Biochemist: A methionine in the loops at the very start of the chain stands out at this site. The target is a bacterial pentapeptide repeat-containing protein, or possibly one domain of it, and the binder is a 91-residue minibinder.

Target: MEKMRLDGANLQRANFSYAIMQLVNLKGADLMLANLEGAHMHAANLQEANLMLANMQKINLLDADLSGANLQGANLSGAILIKAKFDGATWTDGRICAPGSIGKCL

Starting binder: SSFELEFDFDEDDFLFKDPELYKKLTRTLIAIGEALAENAGNKESAAEIKALETKYTKKFSKLSKKQLKEHIKLYKEFRKEFKKIIEKLLQ

Modelled complex:
């Protein structure tokens, strides 16, 4: 099975609205200002990704790994965050999520 | 840095028995390629990706919703051409 590995990729301002992106590896990718509204990102790897100011409305992040990601200024209204990992992430308001942040930023 | 295209498909899985999924996967890969080409300033690759989008949008539009195997075949053909463009872009 061929896998798409986009770790570290420059995807600033990319339009992924309602895209099918389950299981994608975007570790360390630059998604600043990307449109991810309604994207299907079940079990995606977004560790250490830059999601600053991204539109993440209605995104499906079920089981996704966002540990260490930068979400400052991102819009998560309506997002599905069940089982998503946020350990060490920078939350939308700039606070750092504690270890054990699953489904929410502790 | 190496580029590998990976979607873990089980063709017997109910999720992947929907012909429309392959159209959506094609659009997702096009969006990824367009972003990579634009942010690299690579106009040649951007043009190639746009041409590929036009070609396969037309090809998919000719398939009925019941033609699952044809959708899968067309997606695999697209993925081969797309991979070549991306490998060149990321070299």
């Amino acid at each position: 099975m061929e896998k798409m590995r986009l770790d570290g990729a420059n995807l600033q301002r990319a339009n992924f609205s309602y895209a099918i992106m389950q299981l994608v590896n975007l570790k360390g990718a630059d998604l600043m200002l990307a449109n991810l509204e309604g994207a299907h990102m079940h079990a995606a790897n977004l560790q250490e990704a830059n999601l600053m100011l991204a539109n993440m409305q209605k995104i499906n992040l079920l089981d996704a790994d966002l540990s260490g990601a930068n979400l400052q200024g991102a819009n998560l209204s309506g997002a599905i965050l069940i089982k998503a990992k946020f350990d060490g992430a920078t939350w939308t308001d700039g606070r750092i999520c504690a270890p054990g942040s699953i489904g929410k930023c502790l | 840095s190496s580029f590998e295209l990976e979607f873990d498909f089980d063709e017997d899985d109910f999720l992947f028995k929907d012909p429309e999924l392959y159209k959506k996967l094609t659009r997702t890969l096009i969006a990824i390629g367009e972003a990579l080409a634009e942010n690299a300033g690579n106009k040649e690759s951007a043009a190639e990706i746009k041409a590929l989008e036009t070609k396969y949008t037309k090809k998919f539009s000719k398939l009925s919703k019941k033609q699952l195997k044809e959708h899968i075949k067309l997606y695999k053909e697209f993925r081969k051409e797309f991979k070549k463009i991306i490998e060149k872009l990321l070299q």

How do they fit together?

Structural biologist: That methionine is the target's M4. The binder's N-terminal loop runs alongside it, while its first helix lies across target L6, L11, F16 and I20. All structures and binding changes here are computed, not measured, and reflect how a prediction model judges each variant's interface. Each variant is compared with the parent sequence, the best design so far.

Biochemist: Is A31Q likely to strengthen binding?

Structural biologist: No, it is probably neutral. Binder A31, in the first helix, rests against target F16. Glutamine keeps that contact and adds hydrogen bonds to the backbone of target N15 and S17. However, binder K24 loses target I20, and binder E6 and L29 lose contacts with target M4, so gains and losses may cancel. The parent sequence stays.

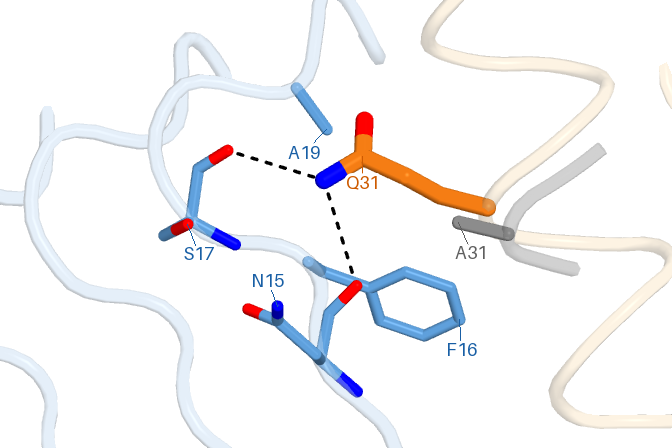
A31Q beside target N15, F16, S17 and A19, with the old side chain gray, the new one orange and target residues blue. The close-ups each come from a single predicted structure, whose polar contacts are dashed; the description keeps to bonds found in a majority of the models.

Biochemist: Is E6D/A31S bad news for binding?

Structural biologist: No, the prediction is neutral. In the binder's loop, E6 forms backbone hydrogen bonds with target K3 and M4. The shorter aspartate still touches K3, but the pose shifts and its backbone pairs with target N25 instead. Serine at 31 keeps the contact with target F16. Binder F7 and I32 lose target M4 while binder F3 gains contacts, which looks like an even trade. Neither substitution is kept.

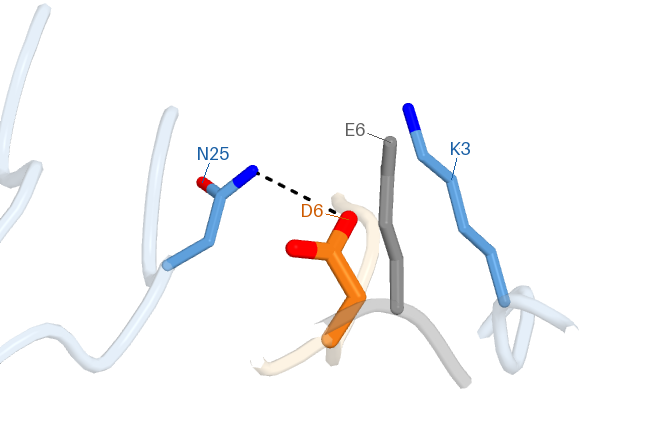
E6D with target K3 and N25, the old binder laid onto the new pose.

Biochemist: Could N39I cost the binder some of its grip on the target?

Structural biologist: Yes, the predicted grip loosens sharply. Binder N39, further along the first helix, hydrogen-bonds to target N10 and to the backbone of N10 and Q12. Isoleucine's side chain can make no such bonds and would probably leave those polar groups without a partner. The variant has no reliable placement on the target, so N39 stays.

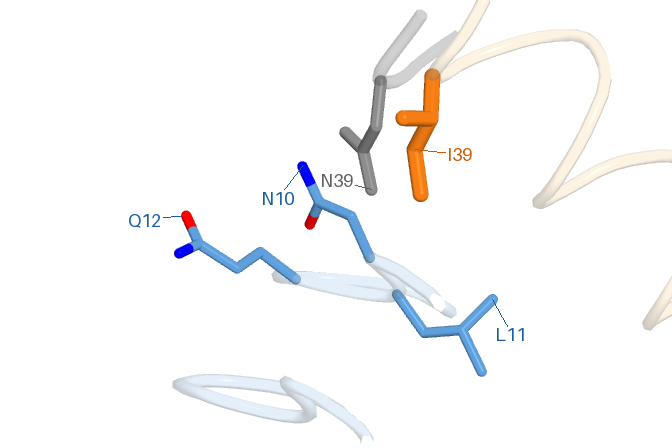
N39I with target N10, L11 and Q12.

Biochemist: Verdict on I32Y?

Structural biologist: Strongly detrimental, by prediction. Binder I32 sits in the middle of the helix's contact face, nestled among target M4, L6 and F16. With tyrosine, the model cannot settle on a binding mode. I infer that a long ring tipped with a hydroxyl fits poorly into this snug, greasy spot. I32 stays.

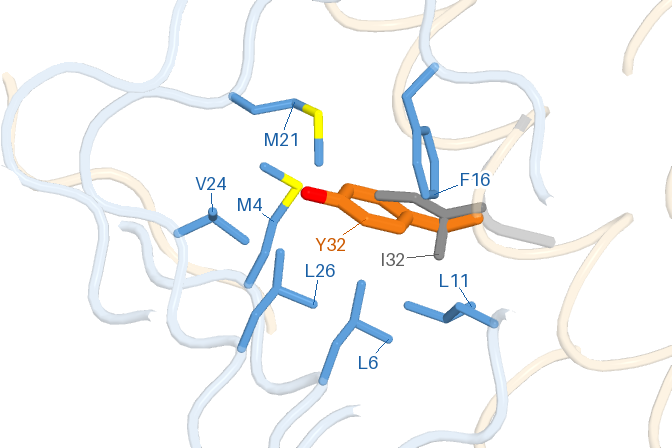
I32Y among target M4, L6, L11, F16 and M21.

Biochemist: Is D10L/N39R likely to strengthen binding?

Structural biologist: No, it probably weakens it greatly. Binder D10, in the loop, only grazes target M1, so the loss of N39's bonds is the likelier cause. Arginine can donate hydrogen bonds but may be too long to make them here. The complex is too uncertain to show new contacts, and the two effects cannot be separated. Both are dropped.

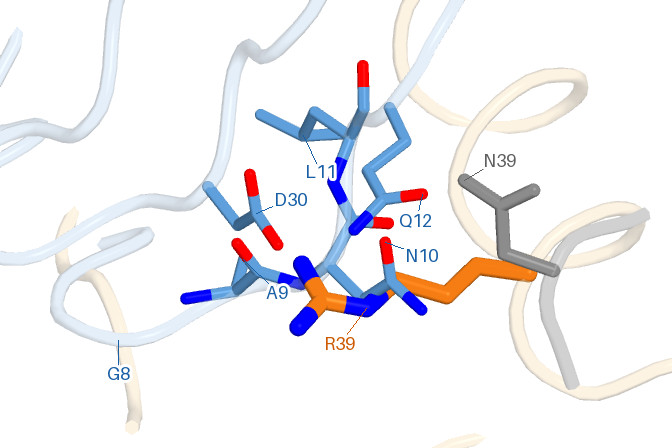
N39R near target N10, L11 and Q12, the variant laid onto the earlier design's pose.

Biochemist: Is N39S bad news for binding?

Structural biologist: Yes, predicted binding suffers, though less than with isoleucine, and again no dependable pose emerges. Serine is polar, but its short hydroxyl probably cannot bridge target N10 and Q12 as the amide does. Polarity alone seems insufficient, and the parent sequence stands.

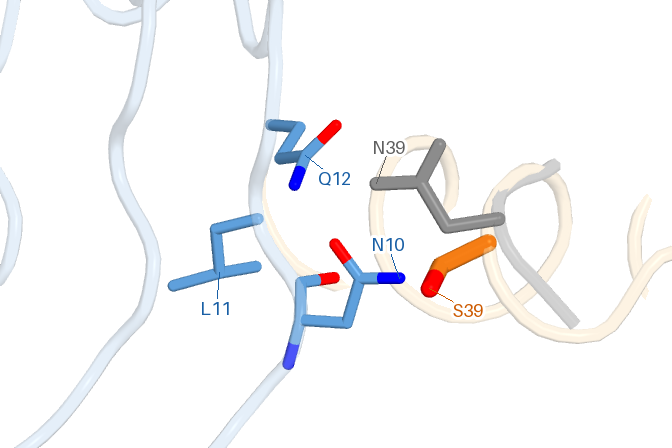
N39S near target N10, L11 and Q12, the variant laid onto the earlier design's pose.

Biochemist: Could L5W/N39L loosen the binder's hold?

Structural biologist: Yes, it is expected to loosen a great deal. Binder L5 lies against target M4, where tryptophan may be too bulky. Leucine at 39 is close to asparagine in shape but lacks the amide that bonds to target N10 and Q12. That could suffice to explain the failure to dock convincingly, so tryptophan cannot be judged separately. Neither is kept.

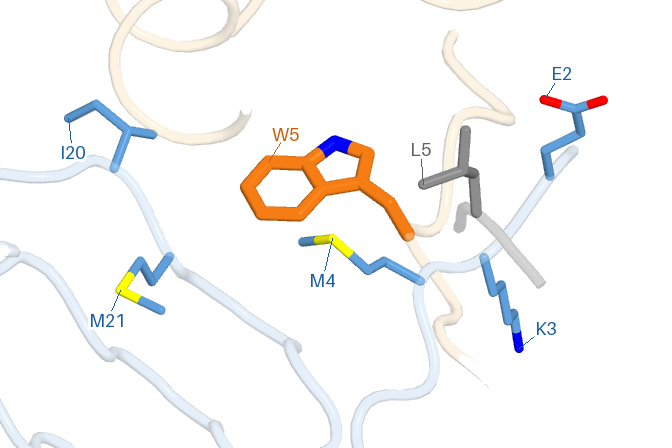
L5W near target E2, K3, M4, I20 and M21, the variant laid onto the earlier design's pose.

Biochemist: Verdict on S2N/E34Q?

Structural biologist: Beneficial, in the model. Binder S2 has no lasting contact with the target, and asparagine there only brushes target R5. E34Q removes a negative charge from the first helix, but neither side chain engages the target. The contacts do not explain the gain or say which substitution supplies it. This variant becomes the parent sequence.

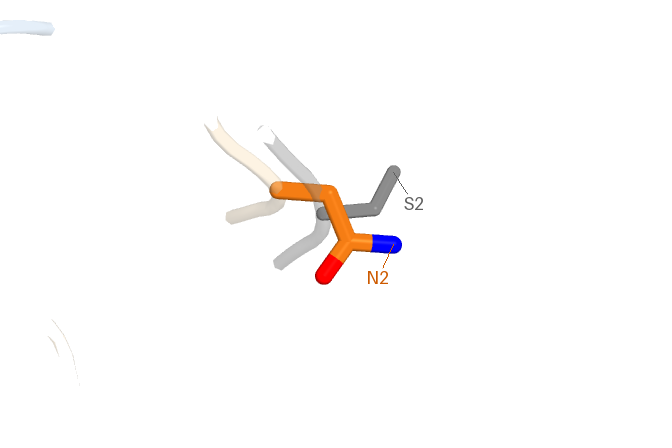
S2N, with no target residue close enough to be drawn.

Biochemist: Is D10S/Y75F likely to strengthen binding?

Structural biologist: No, it probably weakens it. In this parent, binder D10 stays clear of the target, and serine merely skims target M1. Position 75, in the third helix, makes no consistent contact with either ring. Elsewhere, binder E4 loses its salt bridge to target R5, and binder E6 loses contacts with target E2 and K3. The loop may be disturbed, but I cannot say by which substitution. The pair is dropped.

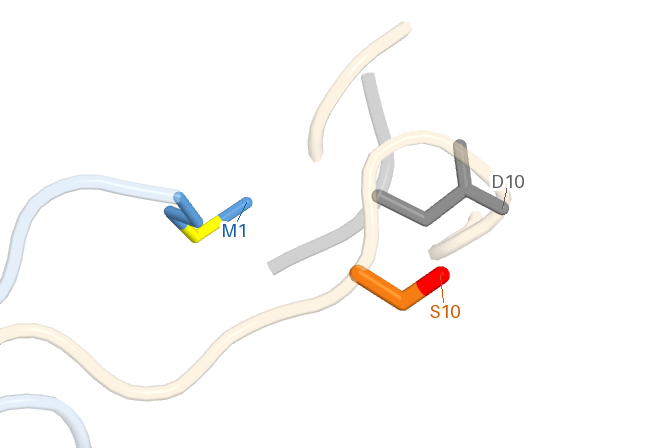
D10S beside target M1.

Biochemist: Is F3I/E4S bad news for binding?

Structural biologist: No, good news: predicted binding rises. Binder F3 leans on target L6, whereas isoleucine meets target A9. Serine at 4 gives up glutamate's salt bridge and packing with target R5 but retains the backbone hydrogen bond to it. Binder E6 also loses contacts with target E2 and K3. Smaller side chains may seat the loop better, though neither can be credited alone, and the salt bridge appears dispensable. Both enter the parent sequence.

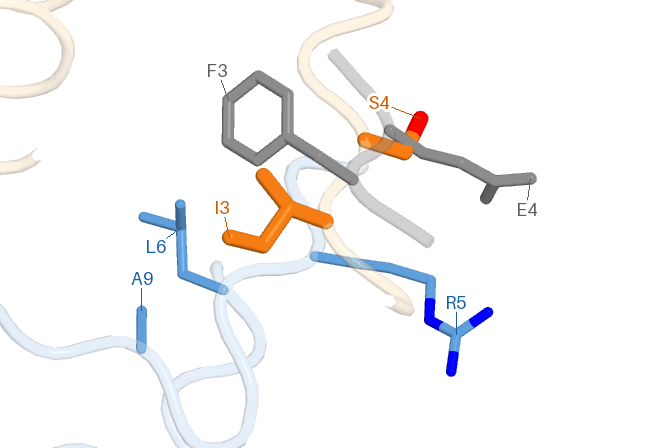
F3I/E4S with target R5, L6 and A9.

Biochemist: Could Y75F on its own cost the binder some grip?

Structural biologist: No, the modelled grip tightens. Neither ring engages the target, and binder F7 even loses a contact with target E2, so the interface offers no explanation. Removing the hydroxyl might improve packing within the binder. The result casts suspicion on D10S in the earlier pair, although the parent has changed since then. Y75F is carried forward.

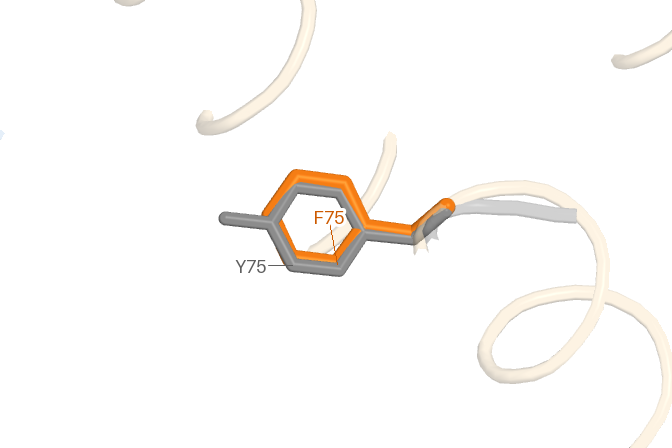
Y75F, with no target residue close enough to be drawn.

Biochemist: Verdict on L5A/L21I?

Structural biologist: Predicted to be very detrimental. Binder L5 now covers target M4 and L6, while alanine only just reaches M4 and R5. Binder L21, in the first helix, touches target I20, and isoleucine, branching nearer the backbone, loses that contact. Both remove hydrophobic packing, so either could be responsible. The leucines stay.

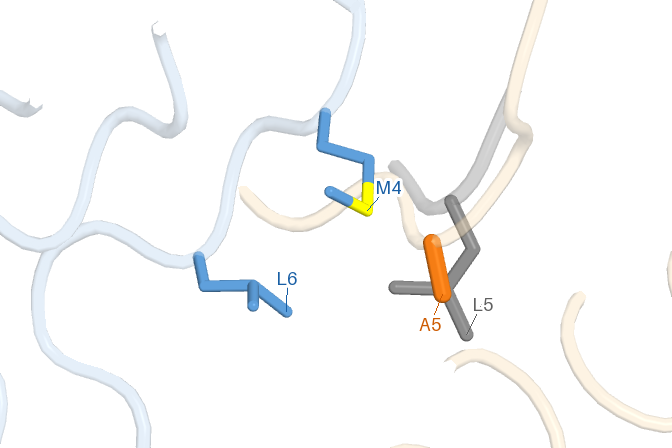
L5A with target M4 and L6.

Biochemist: Is S4W likely to strengthen binding?

Structural biologist: No, it probably weakens it severely. Tryptophan keeps the same backbone hydrogen bond to target R5 as serine, so the contacts do not account for the drop. Since glutamate and serine are both workable here, perhaps a bulky aromatic ring suits this part of the binder's loop poorly. S4 stays.

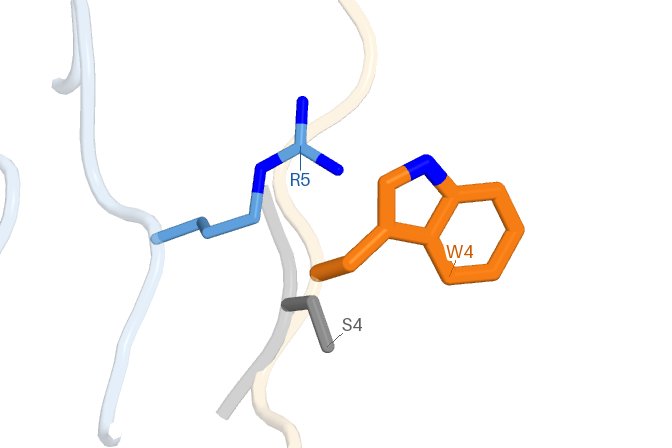
S4W beside target R5.

Biochemist: Is L36H bad news for binding?

Structural biologist: Yes, computed binding suffers badly. Binder L36, a helical turn beyond I32, presses against target L11. Histidine leaves the model without a trustworthy complex, plausibly because a flat, polar ring is a poor partner for that leucine. L36 stays.

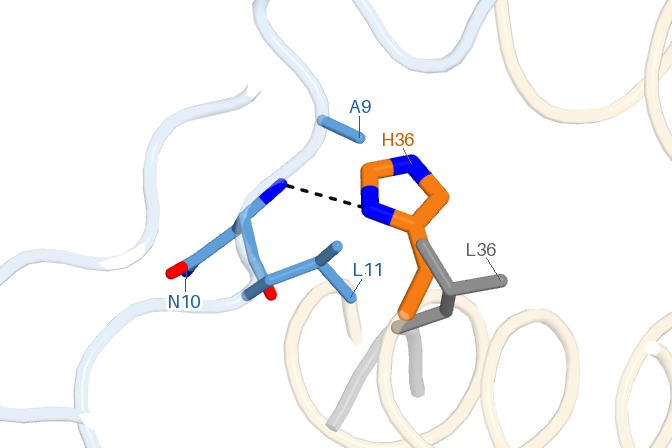
L36H with target A9, N10 and L11.

Biochemist: Could L5K/A31L cost the binder some of its grip?

Structural biologist: Yes, the predicted loss is large. Lysine at 5 gives up leucine's contacts with target M4 and L6, while leucine at 31 still meets target F16. The pose moves, and new contacts such as binder F82 with target M4 come with the loss of binder I3 on target A9, S4 on R5 and A35 on L11. Position 31 tolerates other side chains, so I suspect the charge at 5, without being able to isolate it. Both are dropped.

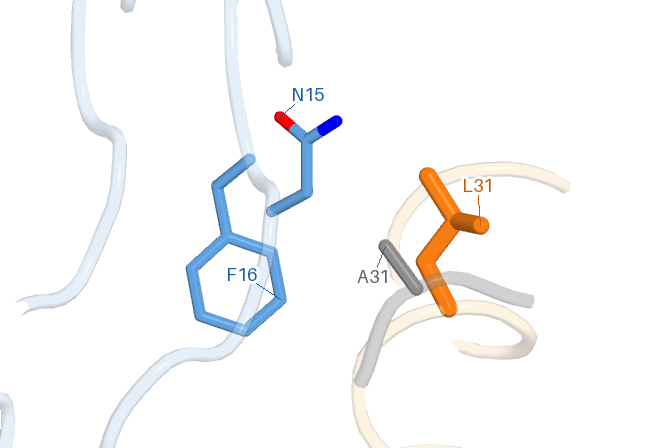
A31L with target N15 and F16.

Biochemist: Verdict on L29N/L36I?

Structural biologist: Highly detrimental, as modelled. Binder L29 rests against target M4, which the polar asparagine hardly reaches. Isoleucine at 36 keeps target L11 and adds L6 and A9, but in a shifted pose. Binder I3 trades target A9 for backbone bonds to L6 and D7, binder S4 loses target R5, and binder T28 loses target A19. Added contacts need not mean a better fit, and either substitution could drive the shift. Neither is kept.

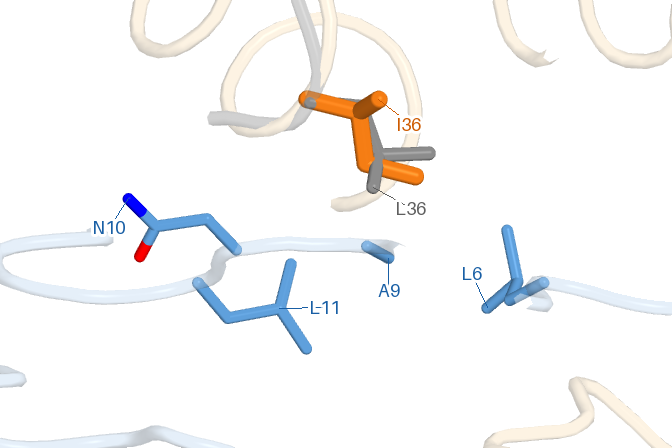
L36I with target L6, A9, N10 and L11.

Biochemist: Is F7S likely to strengthen binding?

Structural biologist: No, it probably weakens it. The ring of binder F7 lies against target M4, whereas serine only brushes target M1. This single substitution suggests that hydrophobic cover for M4 matters. F7 stays.

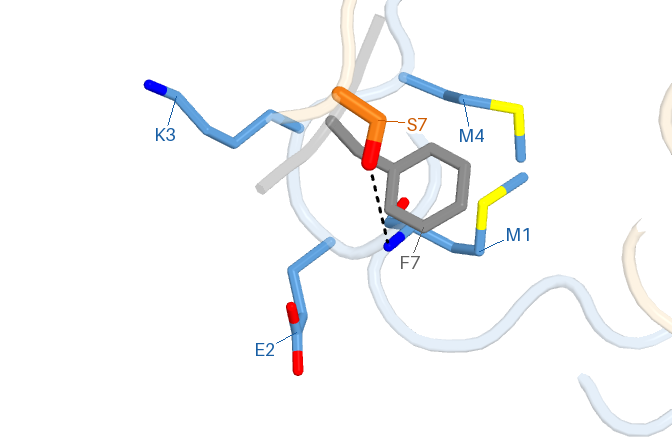
F7S with target M1, E2, K3 and M4.

Biochemist: Is F9W/F16N bad news for binding?

Structural biologist: Yes, binding is expected to suffer. Both are binder loop positions with no persistent target contact before or after, so the interface does not explain it. The phenylalanines may help support the loop's shape. Both are retained.

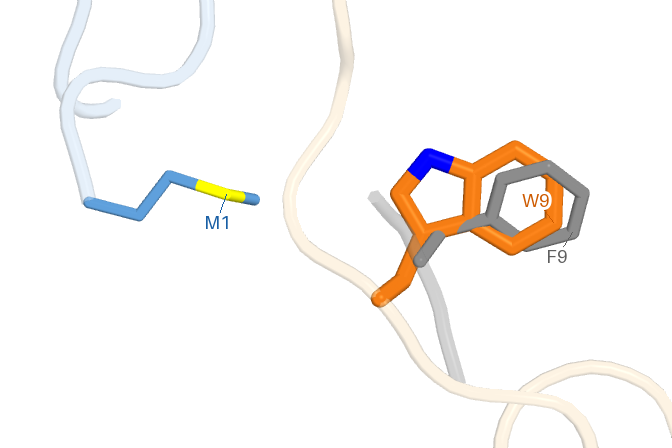
F9W near target M1.

Biochemist: Which design comes out best overall?

Structural biologist: The one carrying S2N/F3I/E4S/E34Q/Y75F. Its interface is modelled with confidence, and it is predicted to bind far better than the starting design.

Final binder: SNISLEFDFDEDDFLFKDPELYKKLTRTLIAIGQALAENAGNKESAAEIKALETKYTKKFSKLSKKQLKEHIKLFKEFRKEFKKIIEKLLQ

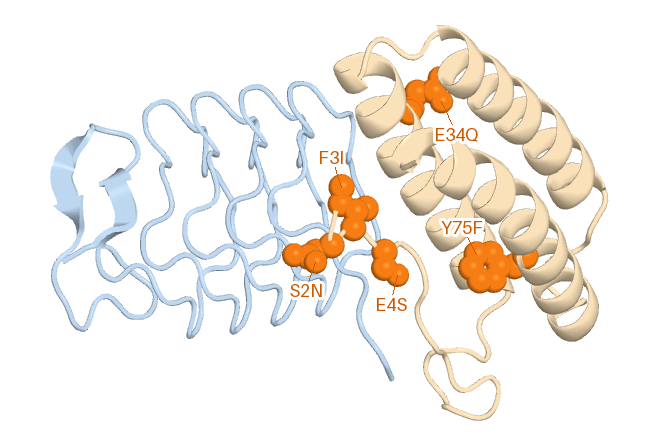
The final complex, with the target pale blue, the binder pale orange and side chains that differ from the start as orange spheres.

Biochemist: So what does this target want from a binder?

Structural biologist: The predictions favor a hydrophobic face with a precise polar anchor at one end. Binder L5, F7, L29 and I32 surround target M4, with I32 also reaching L6, F16 and M21. Binder A35 and L36 cover target L11, and binder L21, K24 and L25 meet target I20, whose backbone hydrogen-bonds to binder T28. The anchor is N39, whose amide bonds to target N10 and Q12; no replacement tried matches it.

In the binder's loop, they favor isoleucine at 3 together with serine at 4, keeping the backbone bond to target R5 without needing a salt bridge. Position 31 accepts alanine or glutamine beside target F16. Away from the main contacts, they prefer F75 and the N2/Q34 pair, and keeping F9 with F16.

They argue against tryptophan at 4, tyrosine at 32, histidine at 36 and serine at 7. Less directly, since those variants carry paired substitutions, they also discourage small, polar or charged replacements for the binder's leucines around target M4.